Designing an antibody Fv against a DUF4214 domain-containing protein

The binder covers a stretch of helices and connecting loops on a DUF4214 domain-containing protein from Oscillatoriales. This surface mixes exposed tryptophans and other nonpolar side chains with acidic and basic ones. All structures and binding effects described here come from computation rather than measurement.

Target sequence: MNPEATQRLQESIQKTLSTHAKSDKSYLWMAYWVIFEREADADGLEGWLNDIKSGLSRADVIKKMVESSEFKKRLSDVTS

Starting Fv: VH: EVQLVESGGGLVQPGGSLRLSCAASGYTYDDNVVHWVRQAPGKGLEWVGYNFLILGKKNYNEKFKGRFTISSDKSKNTAYLQMNSLRAEDTAVYYCSRLDFLDDGYYWGQGTLVTVSS VL: DIQMTQSPSSLSASVGDRVTITCRASQAIGKALAWYQQKPGKAPKLLIYSASRLQTGVPSRFSGSGSGTDFTLTISSLQPEDFATYYCQEEYNRPRTFGQGTKVEIK

Backbone model:
């Protein structure tokens, strides 16, 4: 996915989730479903919640998820 | 308390159509992930598809190849499974399961029986 | 499609027994694996998600383990209410697939 398309995807996800989420936890659950198409795991939720408490923005979480090795692997699996 | 009620099942002839409903109550969010799962008599569970309402994204088990369509109506807090061109092998109990992002949990209905027989 | 294979297909055990059910995925799925319990005439009930995380309200005698392709559901001390059919489900790919089920019968 080219950089412009990646940025548009991130911005679309961020805007949609910010509109619906009532808490950081629900934001993360939705993000997992949007990006990874799975339920958030407890370890992942704890890690992201700690990062948010330490100052990582919700938008940065989405960026990191889209840039993650899991997302890249899932994208590769779909295209193969 | 979240409650899901499926309805719309019944006896239908091969080639016919049915629309199943999954009405939800007891939660405050209009958007969620809705799964449809079926179980033929004496058999295991089979995933039919899901609707991710926030992005309008739908995914189906390709086995049903355009015969089944998942939809929803936010104003009625209800999800639908439209089943067309029904075959005898579609005879099953159909369940809906909804993920509530606020409560971090899946809720299941009691199921509705669809019988496809001449 | 990911094929999910459960073992055994059925088992009989006594109250108090430790019961182990296994599930194997045809490809690596990380920890994207759920376990369900289903009693006759009832909807499935989620027990374990993310391979090892206990769903709220599920008794602590249930536990899950595994990653990649091999997963285990354990009931540490079987109770009369635990006779049921158990299914694993992968949550990694499309379509989602279930194992064929394991029927647990109380002796």

Binder residues carry the prefix H: for the heavy chain or L: for the light chain, and target residues have no prefix. Numbering runs sequentially along each chain rather than by an antibody scheme. Each mutant is built on and compared with the current lead, initially the starting Fv.

1. Relative to the current lead, is the mutant with H:H35L and H:Y50V a tighter or a looser binder? Far looser, the prediction says. Both original rings rest against W33, and without them the binder cannot be placed reliably on the target. Smaller aliphatic side chains may leave the tryptophan poorly supported, though the blame cannot be divided between them. Neither replacement is kept.

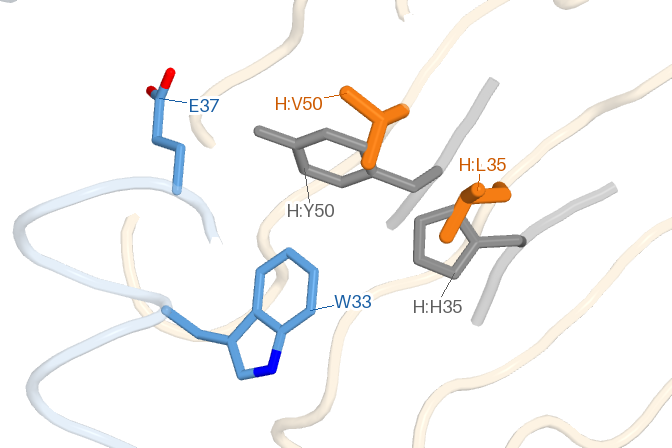
H:H35L and H:Y50V near W33 and E37, with old side chains in gray, new ones in orange and target residues in blue. In every panel, a dashed line is a polar contact in that particular model; the description keeps to bonds found in a majority of the models.

2. Does H:L102F hurt binding to the target? No, it is predicted to be essentially neutral. The leucine in CDR-H3 only grazes K22, whereas phenylalanine lies against it. Covering more of a flexible lysine seems to earn little, and the leucine stays.

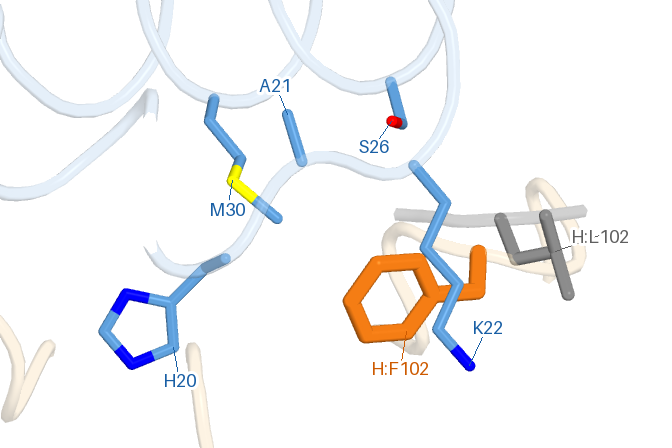
H:L102F with H20, K22, S26 and M30.

3. How does H:K57L affect recognition of the target? Predicted recognition improves. This CDR-H2 position gives up a salt bridge with E37 and settles against W33 and V34. Elsewhere, H:F52 gains W29, H:L55 gains M30 and L:Y92 gains E70, while L:E91 no longer crowds the like-charged E39 and H:Y106 loses its packing there. Covering nonpolar surface is probably worth more here than the ion pair. The mutant becomes the current lead.

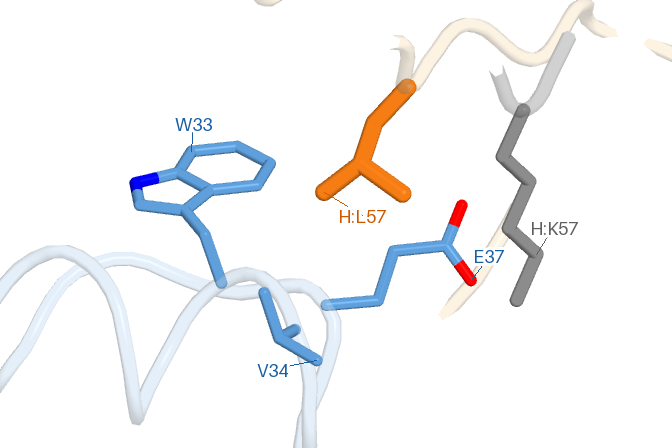
H:K57L with W33, V34 and E37.

4. Is H:F101E a favourable change for binding? No, it is computed to be unfavourable. Glutamate still meets W29 from CDR-H3, as phenylalanine does, but H:H35 loses W33 and H:Y50 loses its hydrogen bond and packing with E37. A carboxylate may be a poorer partner for tryptophan in this setting, or the cost may lie in those other losses. The replacement is dropped.

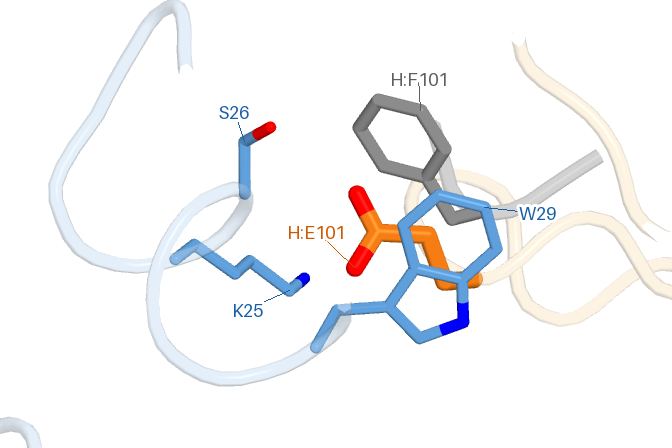
H:F101E with K25, S26 and W29.

5. Do H:V33E and L:Y49I make the binder stick better? No, predicted binding is much worse. H:V33 in CDR-H1 nestles against W29 and W33, while the framework residue L:Y49 just brushes A42. The mutant has no dependable modelled pose. A charge forced against the tryptophans is the likelier culprit, but the replacements are not tested separately, and both are discarded.

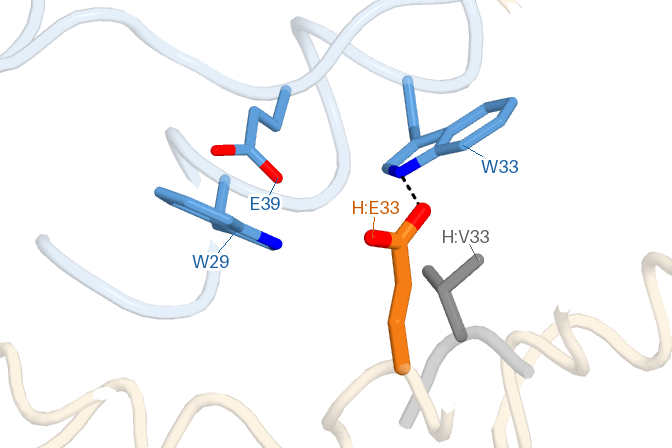
H:V33E with W29, W33 and E39.

6. Is the mutant with H:F52L and L:A32D tighter or looser than the current lead? It is predicted to be far looser. In CDR-H2, leucine retains the phenylalanine's contacts with W29 and W33 but loses M30. In CDR-L1, an alanine that skims R38 becomes an aspartate paired with R74. Other contacts shift, with H:H35 losing W33 and H:Y50 its hydrogen bond to E37. The new salt bridge apparently cannot offset a disturbed centre, whichever replacement causes it. The current lead stands.

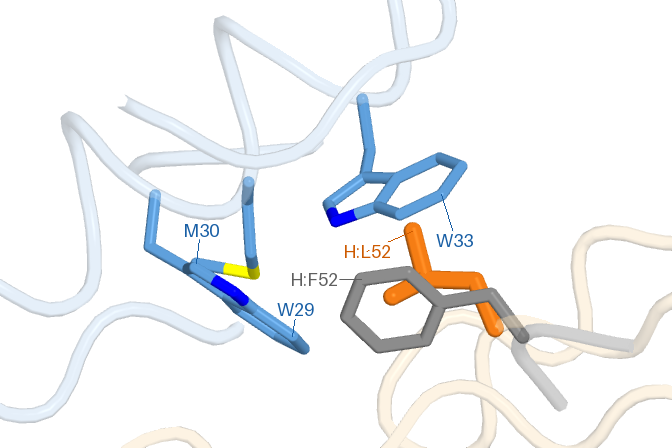
H:F52L with W29, M30 and W33.

7. Do H:L53E and H:I54L hurt binding? No, in the model they help. Position H:53 makes no lasting target contact before or after. Its CDR-H2 neighbour H:54 stays against H20 as leucine but loses a backbone hydrogen bond to it. These contacts do not explain the gain, and neither replacement can be credited alone. Both are carried forward.

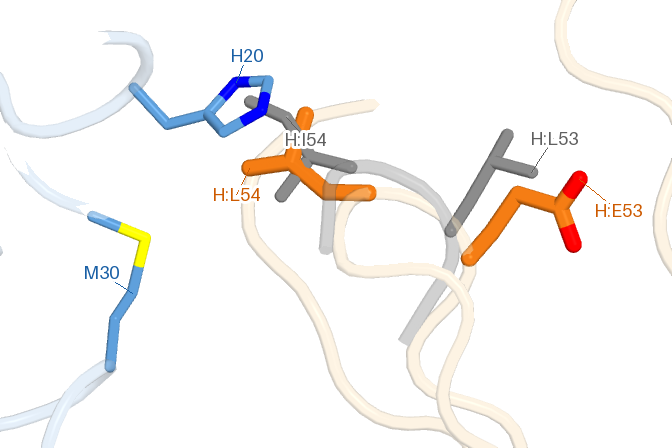
H:L53E and H:I54L with H20 and M30.

8. What does H:L99N do to recognition of the target? Recognition is predicted to improve. In the current lead, this CDR-H3 leucine presses against the acidic E39. Asparagine hydrogen bonds to it, plausibly giving the carboxylate a polar partner that leucine cannot supply. Although L:R94 loses its packing against E37, the mutant takes over as the current lead.

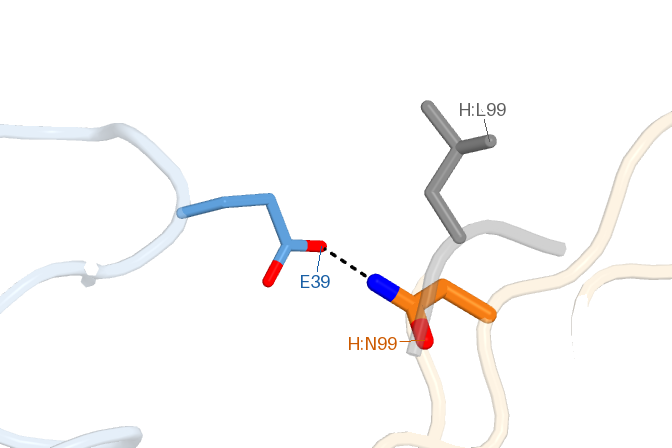
H:L99N with E39.

9. Would H:L55F be a favourable change? No, the prediction is unfavourable. Leucine in CDR-H2 touches H20 and M30, and phenylalanine extends that reach to T16, L17 and V34. However, H:L57 loses W33 and L:S50 loses D41. The larger ring may nudge the binder out of its seat, so touching more of the target need not mean a better fit. Leucine is retained.

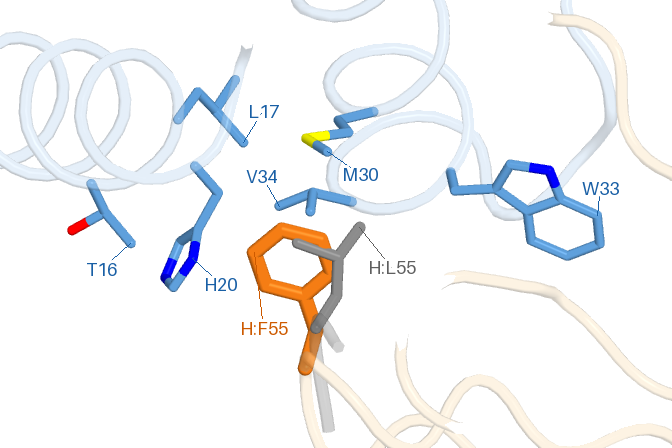
H:L55F with T16, L17, H20, M30, W33 and V34.

10. Do H:L102G and L:Y49V strengthen the binder's hold? No, they make predicted binding worse. H:L102 now rests on S26 and L:Y49 lightly contacts A42, but neither smaller residue keeps a steady contact. The salt bridge from L:R53 to E46 also goes. Lost packing or a floppier CDR-H3 could contribute, though the two effects cannot be separated. Neither replacement is adopted.

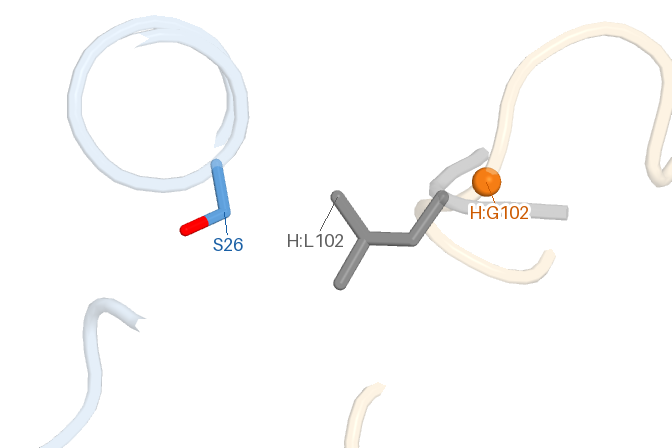
H:L102G with S26.

11. Compared with the current lead, does the H:Y106R mutant bind more tightly or more loosely? Neither, as predicted affinity is about the same. By now this CDR-H3 tyrosine has no steady target contact, and arginine only brushes E39. The charges are complementary but form no salt bridge, which may be why little changes. The current lead keeps its tyrosine.

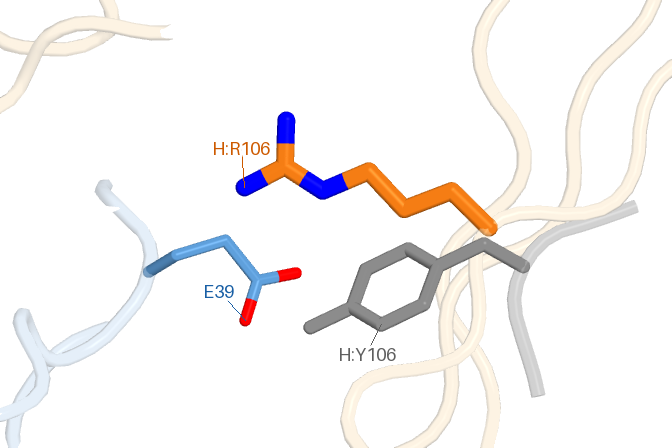
H:Y106R with E39.

12. Do H:D31E and H:F101E together hurt binding? No, the pair is computed to be roughly neutral. In CDR-H1, H:31 trades its salt bridge with K22 for glancing contacts with K22 and W29. H:101 exchanges packing against K25, W29 and L45 for a backbone hydrogen bond to K25 and packing against S26 and W29, while L:S50 loses D41. The earlier penalty for H:F101E thus seems to depend on context, since both the current lead and the accompanying replacement differ here. The pair is not kept.

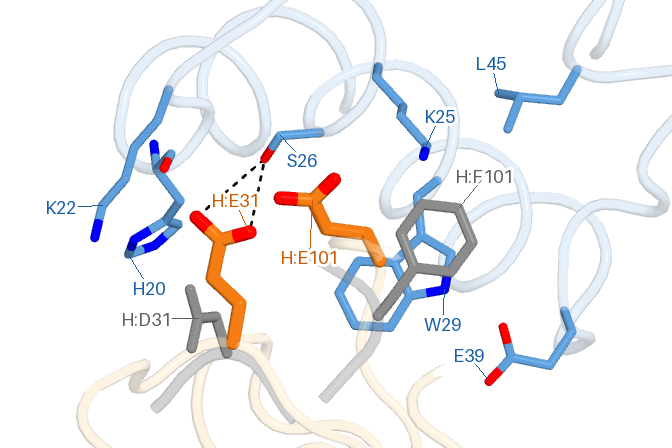
H:D31E and H:F101E with K22, K25, S26, W29 and L45.

13. How does L:R53K affect recognition? Predicted recognition looks essentially the same. The CDR-L2 arginine lies against A42 and forms salt bridges with D43 and E46, while lysine keeps only the A42 contact. Those ion pairs may add little, or a positive charge nearby may suffice. Arginine remains.

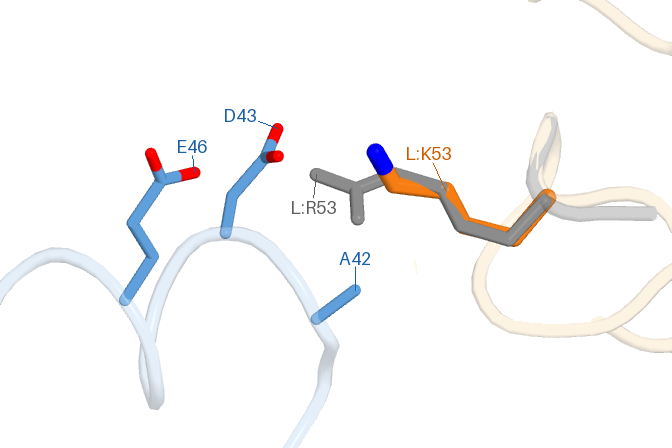
L:R53K with A42, D43 and E46.

14. Is L:S50L favourable for binding the target? No, it is predicted to be strongly unfavourable. The CDR-L2 serine fits against D41 and A42 and hydrogen bonds to the A42 backbone. Leucine cannot make that side-chain bond and lies against R38 and D41. L:K31 also loses its salt bridge with D43, and L:R53 loses A42 and E46, suggesting that the extra bulk displaces this part of the light chain. Serine stays.

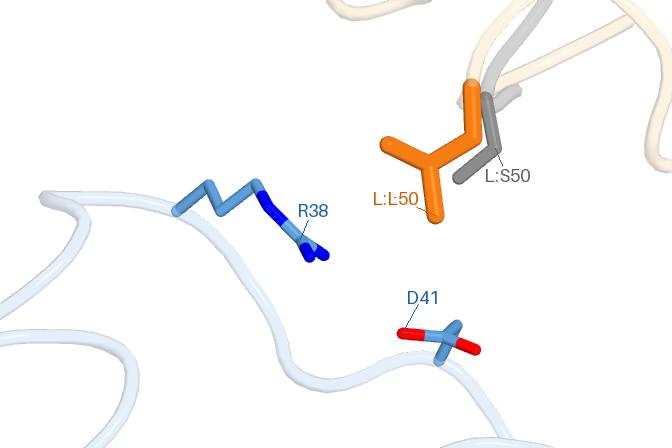
L:S50L with R38 and D41, with the old binder laid onto the new pose.

15. Do H:D31V and H:Y106R make the binder stick better? Yes, predicted binding improves. Valine gives up the salt bridge with K22 and sits against W29 and M30, while arginine again only skims E39, where tyrosine has no steady contact. H:D30 takes over the pairing with K22, H:D103 pairs with K25, and H:H35 regains W33. Since H:Y106R alone is neutral on the same lead, the gain points to valine and its nonpolar contacts, although the two could cooperate. Both enter the current lead.

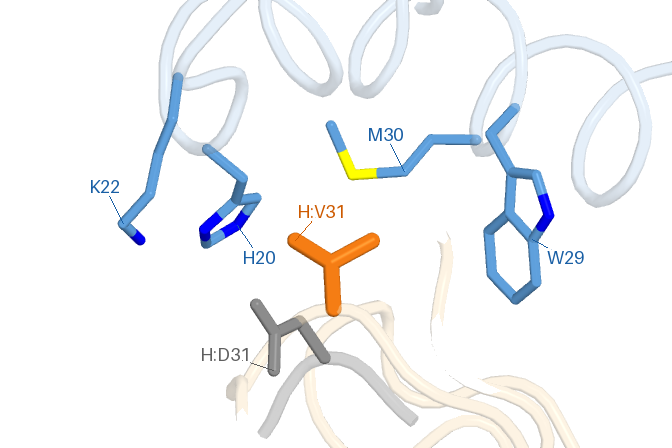
H:D31V with H20, K22, W29 and M30.

16. Is the mutant with L:A32V and L:E91L a tighter or a looser binder? Neither, since its computed affinity roughly matches that of the current lead. Valine makes fuller contact with R38 than alanine does. In CDR-L3, leucine lies against E39, where glutamate only grazes R38 and E39. Nonpolar contact with these charged residues seems to bring little net benefit, and the pair is left out.

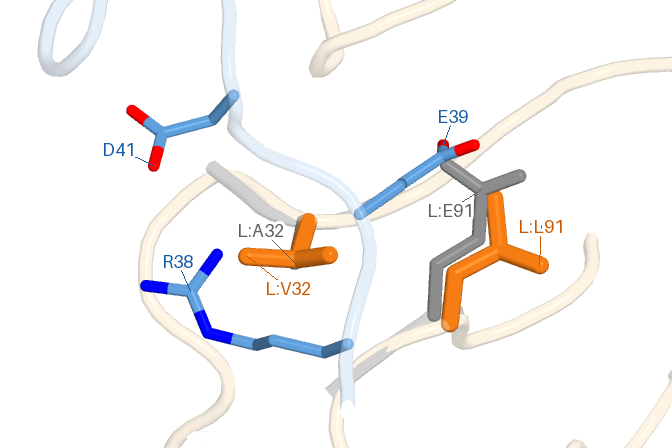
L:A32V and L:E91L with R38, E39 and D41.

17. Does H:F101Y harm binding? No, the model finds it essentially neutral. Tyrosine meets K25, S26 and W29 just as phenylalanine does, and its hydroxyl finds no hydrogen-bond partner on the target. The rings appear interchangeable, and phenylalanine is retained.

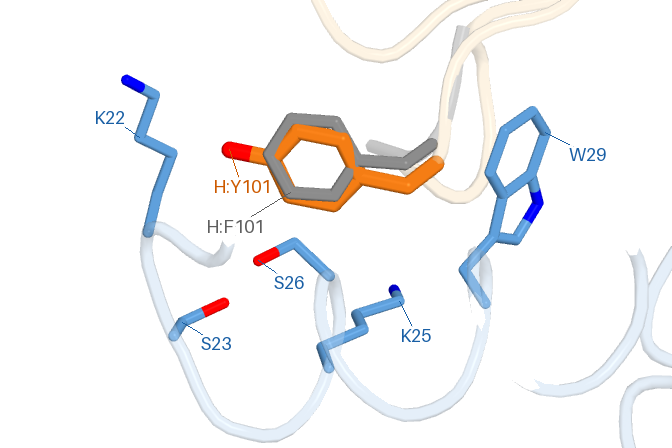
H:F101Y with K25, S26 and W29.

18. What happens to recognition when H:F101Y is combined with L:N93K? It is predicted to stay about the same. Tyrosine again preserves the contacts with K25, S26 and W29. In CDR-L3, lysine exchanges the asparagine's hydrogen bond to R74 for faint contacts with R74 and D77, and H:N59 loses its packing against E37. The bond to R74 therefore looks dispensable. Neither replacement is taken up.

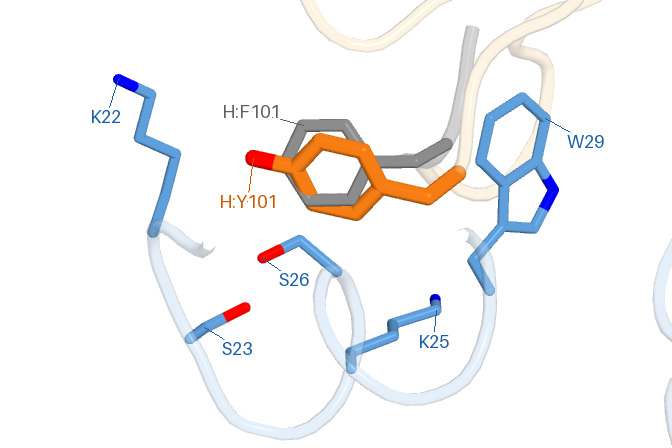
H:F101Y with K22, S23, K25, S26 and W29.

The best design overall is mutant 15, carrying H:D31V, H:L53E, H:I54L, H:K57L, H:L99N and H:Y106R with an unchanged light chain. It is predicted to bind far better than the starting Fv, and its interface is modelled with confidence.

Final Fv: VH: EVQLVESGGGLVQPGGSLRLSCAASGYTYDVNVVHWVRQAPGKGLEWVGYNFELLGLKNYNEKFKGRFTISSDKSKNTAYLQMNSLRAEDTAVYYCSRNDFLDDGRYWGQGTLVTVSS VL: DIQMTQSPSSLSASVGDRVTITCRASQAIGKALAWYQQKPGKAPKLLIYSASRLQTGVPSRFSGSGSGTDFTLTISSLQPEDFATYYCQEEYNRPRTFGQGTKVEIK

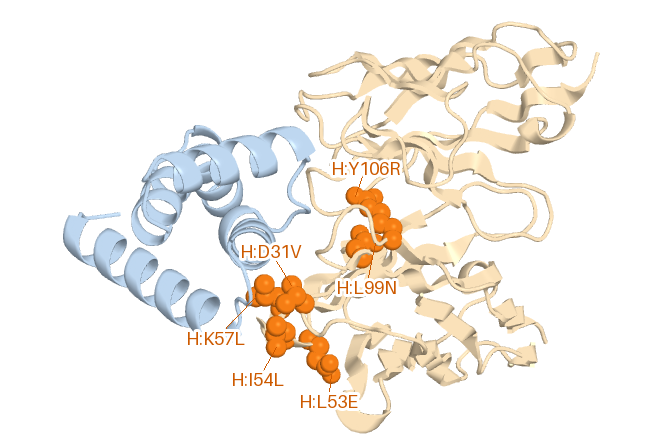
The final complex, with the target in pale blue, the binder in pale orange and side chains that differ from the start as orange spheres.

What does this target want from a binder? Above all, the predictions favour close, largely nonpolar cover for W29, M30, W33 and V34. This comes from valines at H:31 and H:33, rings at H:35, H:50 and H:52, and leucines at H:55 and H:57, with H:L54 against neighbouring H20. Phenylalanine and tyrosine serve equally at H:101.

Around that patch, the predictions favour well-placed polar groups, notably asparagine at H:99 for E39 and a small serine at L:50 for the A42 backbone. H:Y50, H:N59, L:R94 and L:R96 engage E37, and L:Y92 lies across R38, E70 and R74. Acidic H:D30 and H:D103 meet K22 and K25, and basic L:K31 and L:R53 face the acidic patch of D43 and E46, though individual salt bridges often seem expendable.

The predictions argue against larger side chains at L:50 and H:55. Less certainly, because the evidence comes from paired replacements, they also discourage a charge at H:33, glycine at H:102, and trading the rings at H:35, H:50, H:52 or L:49 for smaller aliphatic residues.